# Mutations in a minibinder against a Curtobacterium RidA family protein

The binder covered a largely helical surface of a RidA family protein from an unclassified Curtobacterium, where acidic and basic side chains lay beside a small hydrophobic patch. All structures and binding outcomes here were a model's in silico predictions, not measurements.

Target sequence: MNDTTRRVPGQLPEFPGAVVHSGLIYAAGIVDEVALRGLARSSSEQMNGALDALIGVVESSGGDSASILRIEAYLASPDDLPAWGSAFNERWPKNAPARTTLITQLALSTLTVEIQAIAAVNQ

Starting binder, 68 residues: SAYARRKARARRIAERAVARYQRENGDSGTPRFFIANARVTVFLFHAPDDPVALDVIIDGDDYTLTVL

In silico complex, binder last:
């Protein structure tokens, strides 16, 4: 049976925070909202903010942190890797989602991280 | 989880701090909390104006609140 596609609001009005289809949640690029609003935030603070925003969008879409299947992270610098690892491991000490991490130039120079994810709707 | 418990505690302390700030300053903004370990950044929204930004830095059971 063909399911309805739904969209959940995100951090910017131009696109959704997630698209939900066939029991899967496709989270858009998510950043630390405090840094997005222009306030100074350390790399560690941005990692925590981005991951918590991601979990928030997944929860709004019918999942939770345990139903996240895959995370892709884009870091501004190799120097951001320890903060990324720490924030990730704190949330998933076991049963971690699949993970890819790249170093790349981000759209805003104040950002140290952007993430996207695929998650499952609970049930 | 230990992480979830720490975040919930930080949220509760920040809620008390912001409630006190709002009472003392007559602020009626709608708070949104952004928790990063011992730092909780809070935006008080007063549509259509830009939000007031606050930092709550937690140290044990105490906190320091700063207007940003």
């Amino acid at each position: 049976m063909n399911d309805t596609t739904r969209r959940v609001p995100g951090q910017l009005p131009e696109f959704p925070g997630a698209v939900v289809h066939s029991g899967l949640i496709y989270a858009a690029g998510i950043v630390d909202e405090v840094a997005l609003r222009g306030l100074a935030r350390s790399s560690s603070e941005q990692m925590n903010g981005a991951l918590d925003a991601l979990i928030g969008v997944v929860e709004s879409s019918g999942g939770d942190s345990a139903s996240i299947l895959r995370i892709e992270a884009y870091l501004a610098s190799p120097d951001d890797l320890p903060a990324w690892g720490s924030a990730f491991n704190e949330r998933w000490p076991k049963n971690a989602p699949a993970r890819t991490t790249l170093i790349t130039q981000l759209a805003l120079s104040t950002l140290t991280v952007e993430i996207q994810a695929i998650a499952a709707v609970n049930q | 989880s230990a992480y979830a418990r720490r975040k919930a505690r930080a949220r509760r302390i920040a809620e008390r701090a912001v409630a006190r700030y709002q009472r003392e300053n007559g602020d009626s903004g709608t708070p949104r909390f952004f928790i990063a370990n011992a730092r909780v950044t809070v935006f008080l929204f007063h549509a259509p104006d830009d939000p007031v930004a606050l930092d709550v830095i937690i140290d044990g059971d105490d906190y320091t609140l700063t207007v940003l």

On the binder's first helix, Y3, R6 and K7 met target D52, E90 and R91. On its first two strands, R32, F34, T41, F43 and F45 covered target E33, V34, R37 and L39, while binder A36 and R39 lay against target E45. Each variant was made from, and compared with, the running best, initially this design.

(1) The first variant combined Y to R at position 3 with F to Y at position 43. Y3 had hydrogen-bonded to target D52 and R91 and rested against E90 and R91, while F43 had covered target V34, R37 and L39. Predicted binding was far weaker, and the pair was dropped. The binder could not be placed reliably. Either the loss of the helix's aromatic ring or a new hydroxyl near hydrophobic side chains may have been responsible.

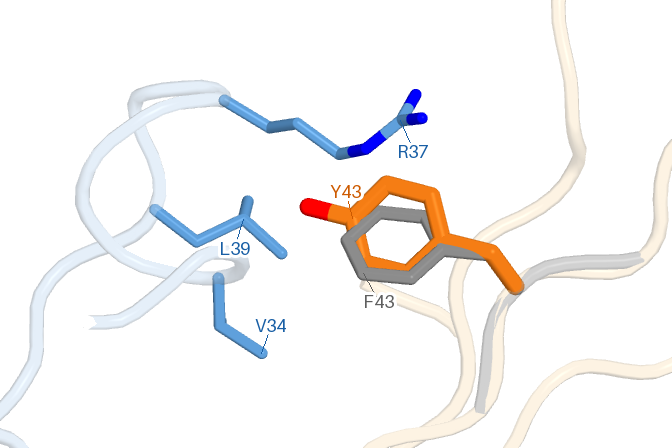
F to Y at position 43 is overlaid on the earlier pose, with the old side chain gray, the new one orange and target V34, R37 and L39 blue. Only one of the repeated predictions is pictured each time, with dashes for its possible hydrogen bonds; the text counts only contacts that most of the models share.

(2) Y to R at position 3 was next paired with R to A at position 39. Y3 had engaged target D52, E90 and R91. R39, on the second strand, had formed a salt bridge with target E45 and a hydrogen bond to the A40 backbone. The variant scored far below the running best and was discarded. Its pose was uncertain, but alanine can make neither of those side-chain bonds, so both mutations may have contributed.

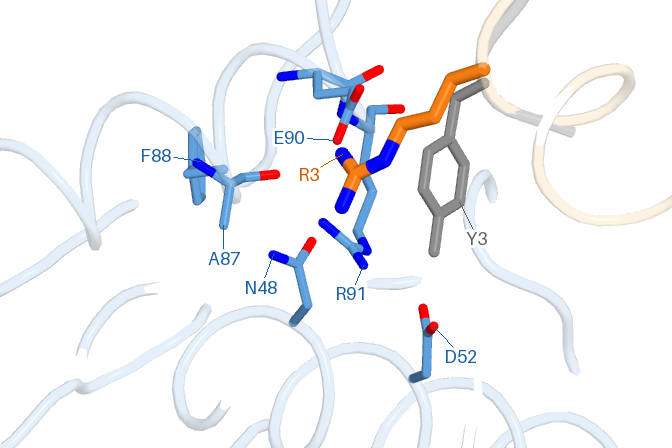
Y to R at position 3 is overlaid on the earlier pose near target D52, E90 and R91.

(3) A to L at position 36 and R to H at position 39 replaced residues that had both leaned on target E45. The modelled interaction got much weaker, and neither was kept. No dependable pose emerged. Leucine may have been awkward beside the carboxylate, and histidine, shorter and mostly neutral, probably could not replace the salt bridge.

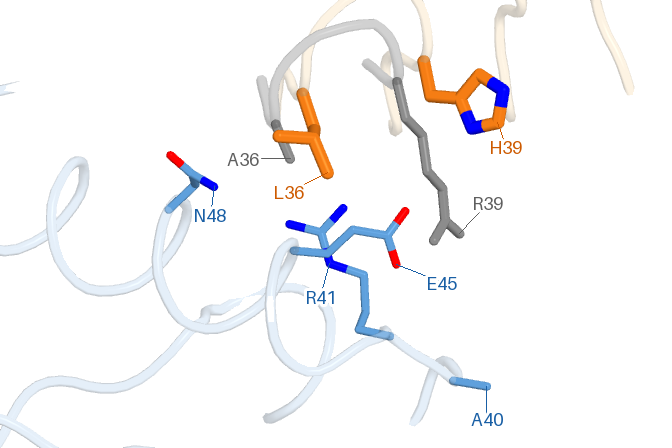
A to L at position 36 and R to H at position 39 appear with target A40, R41, E45 and N48.

(4) This variant carried I to H at position 35, on the first strand, and L to M at position 68, the C terminus. The old residues had only grazed target D52 and L39, respectively. Predicted binding was essentially unchanged, and the running best stood. H35 remained peripheral, while M68 settled against L39. Binder N37 gained hydrogen bonds to target S44 and N48, but binder R39 lost its bond to target A40, so gains and losses may have cancelled.

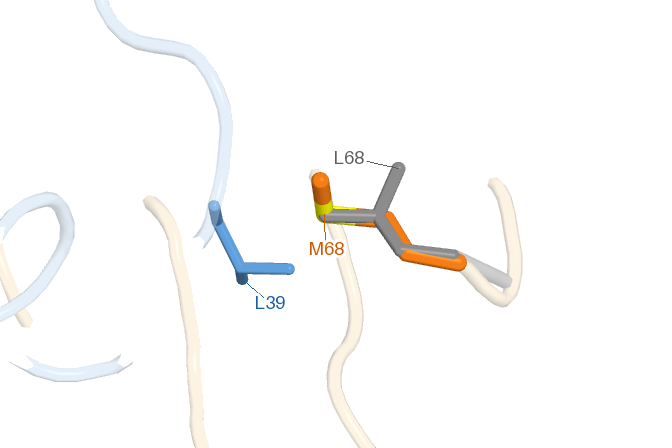
L to M at position 68 is shown beside target L39.

(5) N to H at position 37 accompanied R to Y at position 39. N37, in a loop, had brushed target S44, N48 and E90, and R39 had bonded to target A40 and E45. The pair was predicted to impair binding severely and was set aside. The complex was poorly defined. Loss of the arginine was a plausible cause, shared with variants 2 and 3, but was not tested alone.

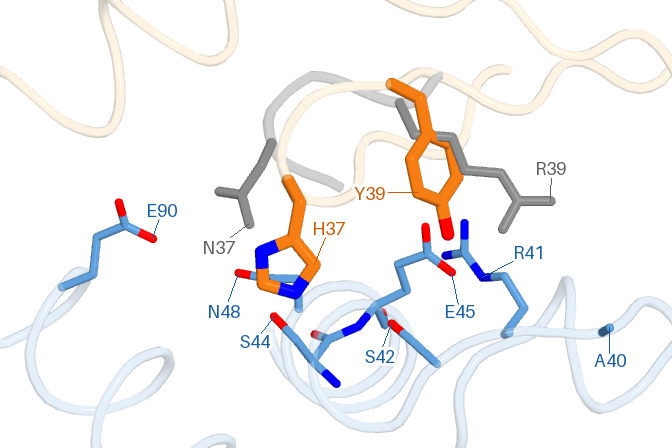
N to H at position 37 and R to Y at position 39 are overlaid on the earlier pose near target A40, S44, E45 and N48.

(6) The first strand received R to N at position 32 and A to Y at position 36. R32 had formed a salt bridge with target E33, close to the like-charged R37, and A36 had touched target E45. This variant scored below the running best and was not retained. Y36 hydrogen-bonded to target S44 and contacted S44, E45 and N48, but N32 made no lasting contact, and binder R39 lost its bond to target A40. The losses may have outweighed anything the tyrosine added.

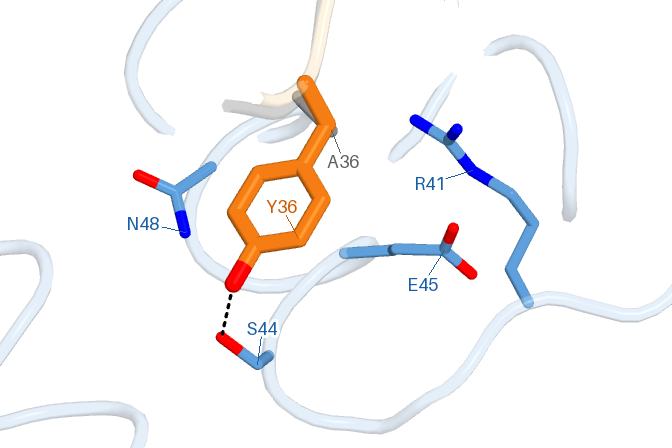
A to Y at position 36 appears with target R41, S44, E45 and N48.

(7) T to V at position 41 altered a second-strand residue that had rested on target V34. The modelled interaction stayed about level, so threonine remained. Valine made the same contact with a similar shape, suggesting that the hydroxyl mattered little.

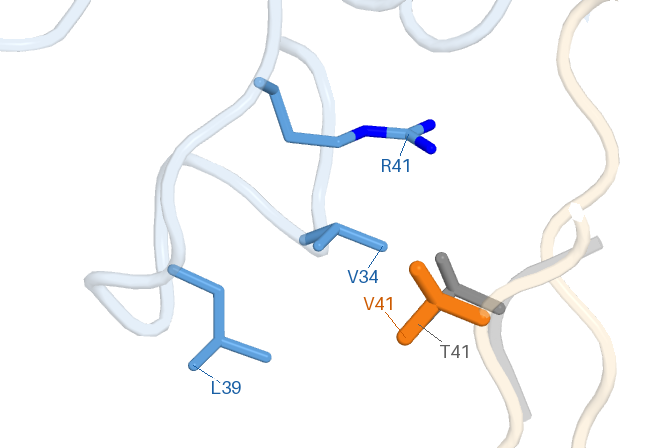
T to V at position 41 is shown with target V34, L39 and R41.

(8) Y to E at position 3 replaced the ring that had lain against target E90 and R91. Predicted binding was much weaker, and the mutation was dropped. No reliable arrangement was found. Glutamate probably lost the ring's packing and was repelled by target D52 and E90.

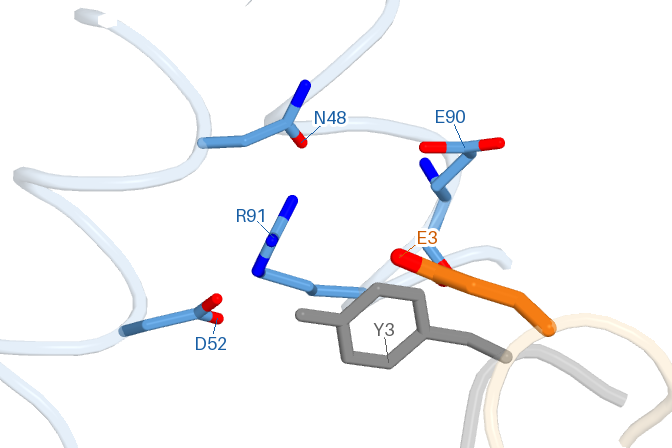
Y to E at position 3 appears among target N48, D52, E90 and R91.

(9) N to G at position 37 and L to N at position 68 changed loop residues with only glancing contacts, the former to target S44, N48 and E90, the latter to L39. The variant scored about even with the running best and was not adopted. G37 had no persistent contact, and N68 lay against L39. Neither original side chain appeared essential.

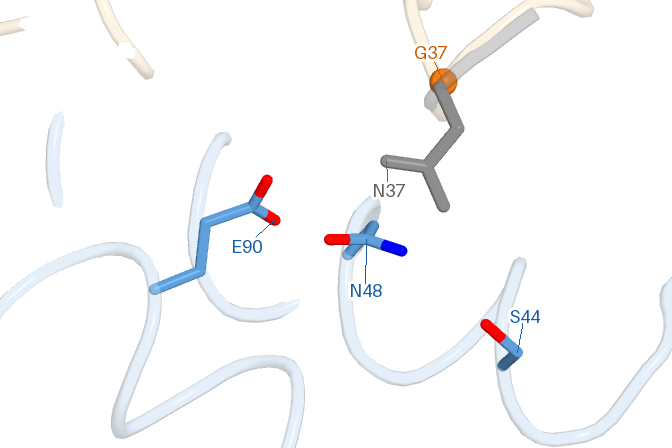
N to G at position 37 is shown near target S44, N48 and E90.

(10) Y to K at position 3 put a positive charge where tyrosine had met target D52, E90 and R91. The modelled interaction got far weaker, and lysine was rejected. The binder's placement was again uncertain. Since both charges fared badly, the site probably depended on the neutral aromatic ring.

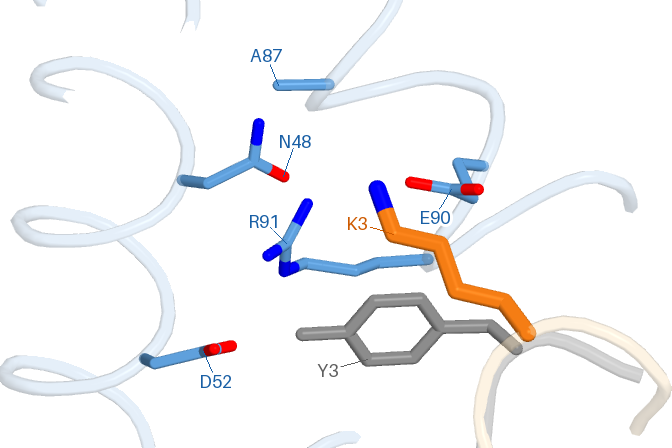
Y to K at position 3 is overlaid on the earlier pose beside target D52, E90 and R91.

(11) Y to F at position 3 removed the hydroxyl from the residue that had hydrogen-bonded to target D52 and R91. The mutation was predicted to improve binding, and this variant became the running best. F3 lost those bonds but stayed against E90 and R91, and binder K7 now lay near the like-charged R91. The ring's contact with the aliphatic parts of these side chains apparently mattered most, and the hydroxyl's bonds may not have repaid the cost of shedding its water.

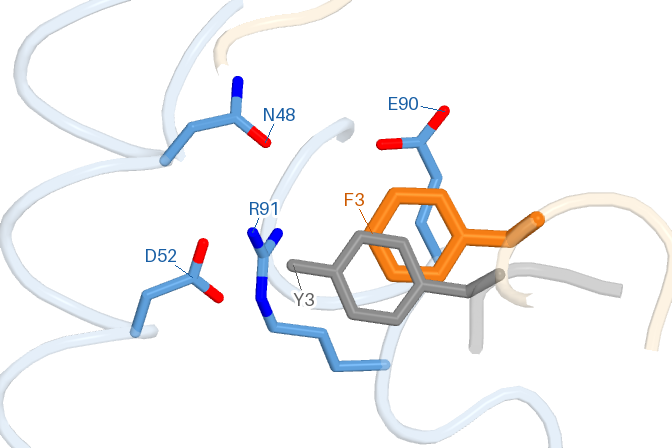
Y to F at position 3 appears with target N48, D52, E90 and R91.

(12) L to I at position 68 changed a residue that now sat against target L39. Predicted binding was weaker, so leucine stayed. Isoleucine touched L39 too, and the contacts did not explain the difference.

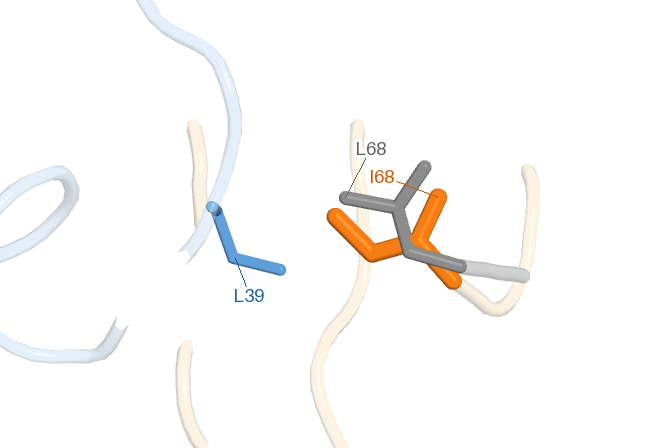
L to I at position 68 is shown next to target L39.

(13) K to E at position 7 was combined with F to Y at position 43. K7 had formed a salt bridge with target D52, near R91, and F43 had covered target V34, R37 and L39. The variant scored far below the running best and was discarded. It gave no trustworthy pose. Charge reversal beside D52 was a likely liability, although the added hydroxyl may also have hurt.

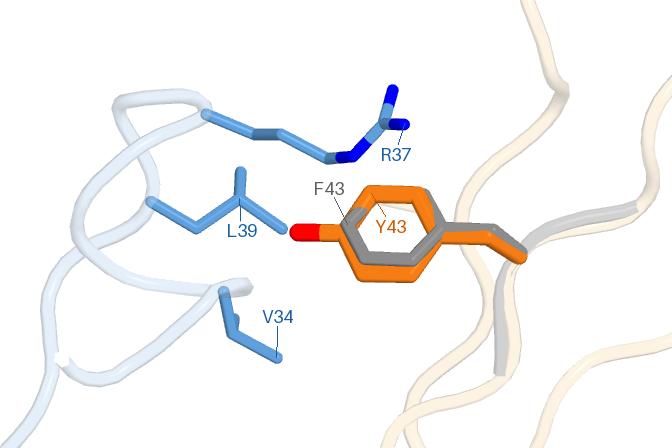
F to Y at position 43 is overlaid on the earlier pose with target V34, R37 and L39.

(14) The first helix received F to Y at position 3 and Q to M at position 22. F3 had contacted target E90 and R91, whereas Q22 had no regular partner on the target. The modelled interaction got weaker, and neither mutation was kept. Y3 regained its hydrogen bonds, binder K7 was no longer close to R91, and M22 stayed out of the interface. This agreed with the preference for phenylalanine in variant 11, though an effect of M22 could not be excluded.

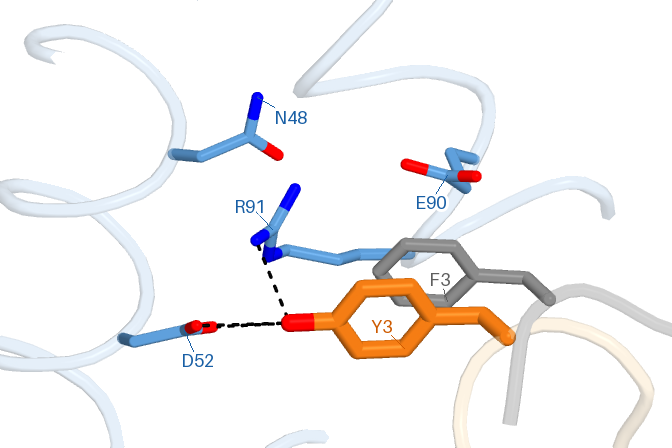
F to Y at position 3 appears beside target N48, D52, E90 and R91.

(15) F to H at position 34 came with P to Y at position 51. F34 had lain over target E33 and V34, and P51, on the third strand, had scarcely reached target R37. Predicted binding was stronger, and both mutations entered the running best. H34 preserved the packing and added a hydrogen bond to E33, while Y51 lay against R37. A polar ring suits a carboxylate, and an aromatic face suits arginine, so either or both may have helped.

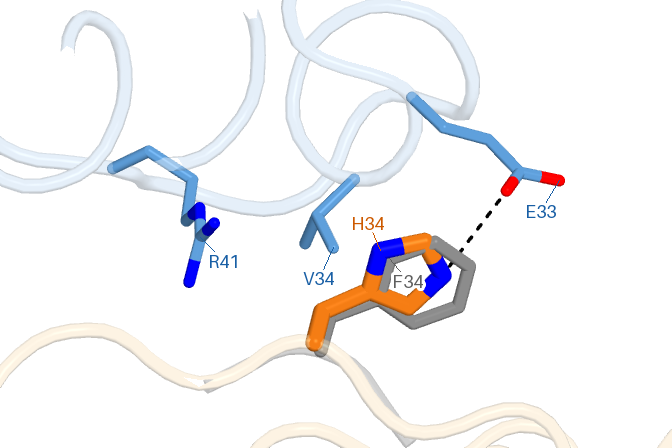
F to H at position 34 is shown with target E33, V34 and R41.

(16) R to W at position 32 and F to T at position 43 replaced the salt-bridge partner of target E33 and the ring over target V34, R37 and L39. Together they were predicted to impair binding greatly, and both were dropped. The pose could not be established. Tryptophan lacks the charge and threonine is probably too small to span the patch, but their effects were not separated.

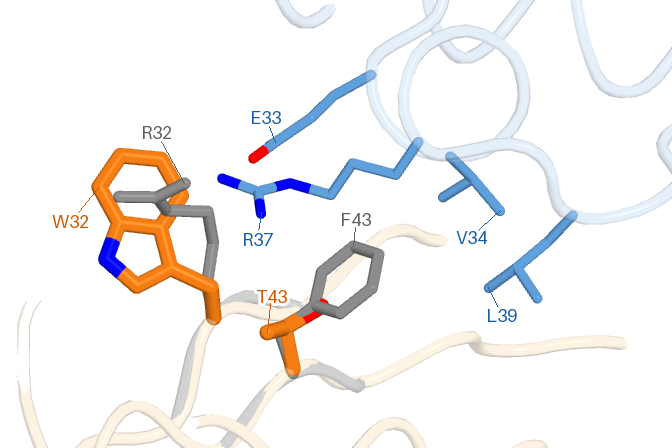
R to W at position 32 and F to T at position 43 are overlaid on the earlier pose near target E33, V34, R37 and L39.

(17) A to D at position 38 was paired with T to V at position 41. A38, in a loop, had made no sustained contact, and T41 had touched target V34. The variant scored above the running best and replaced it. D38 likewise had no steady partner, and V41 remained on V34. Binder F43 gained contact with target E33, while binder R39 stopped packing against target E45 but kept the salt bridge. Valine alone had been neutral in variant 7, so the gain may have reflected D38, the combination or the changed background; the contacts did not settle which.

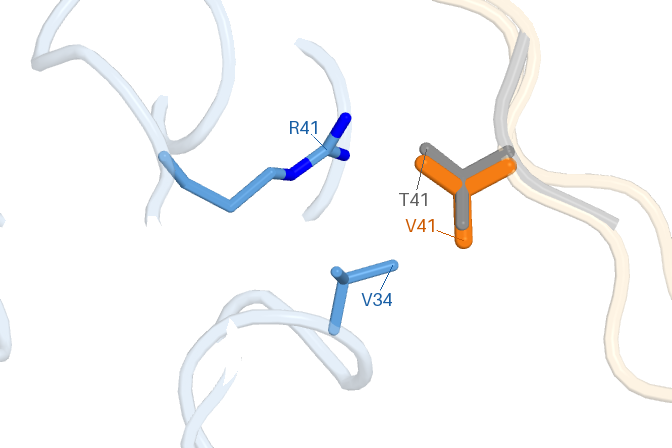
T to V at position 41 appears with target V34 and R41.

Variant 17 was the best overall, with predicted binding far stronger than at the start. It carried Y to F at position 3, F to H at position 34, A to D at position 38, T to V at position 41 and P to Y at position 51.

Final binder: SAFARRKARARRIAERAVARYQRENGDSGTPRFHIANDRVVVFLFHAPDDYVALDVIIDGDDYTLTVL

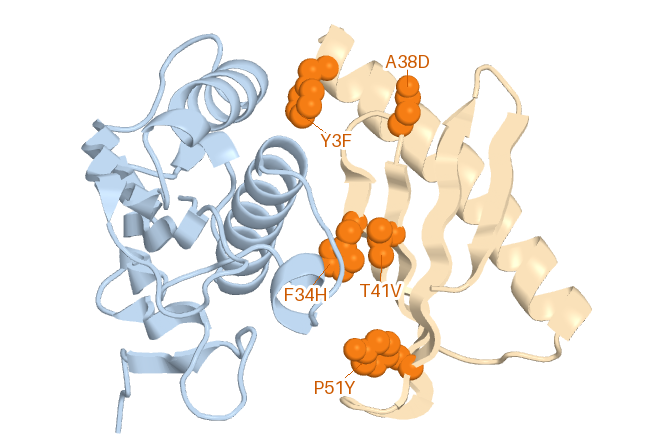
The final complex is shown with the target pale blue, the binder pale orange and side chains differing from the start as orange spheres.

On the binder's helix, the predictions favored phenylalanine at position 3 against target E90 and R91, with basic residues at positions 6 and 7 pairing with target E90 and D52. On the strands, the favored design kept arginines at positions 32 and 39 for target E33 and E45, and a small residue at position 36. Binder V41, F43 and L68 covered the hydrophobic patch of target V34 and L39, a hydrogen-bonding ring at position 34 met target E33, and aromatics at positions 45 and 51 lay against target R37. Several of these preferences rested on paired mutations, and positions 6 and 45 were never varied. The predictions argued most directly against a charge at position 3 and isoleucine at position 68, and less directly against replacing binder K7, R32, R39 or F43.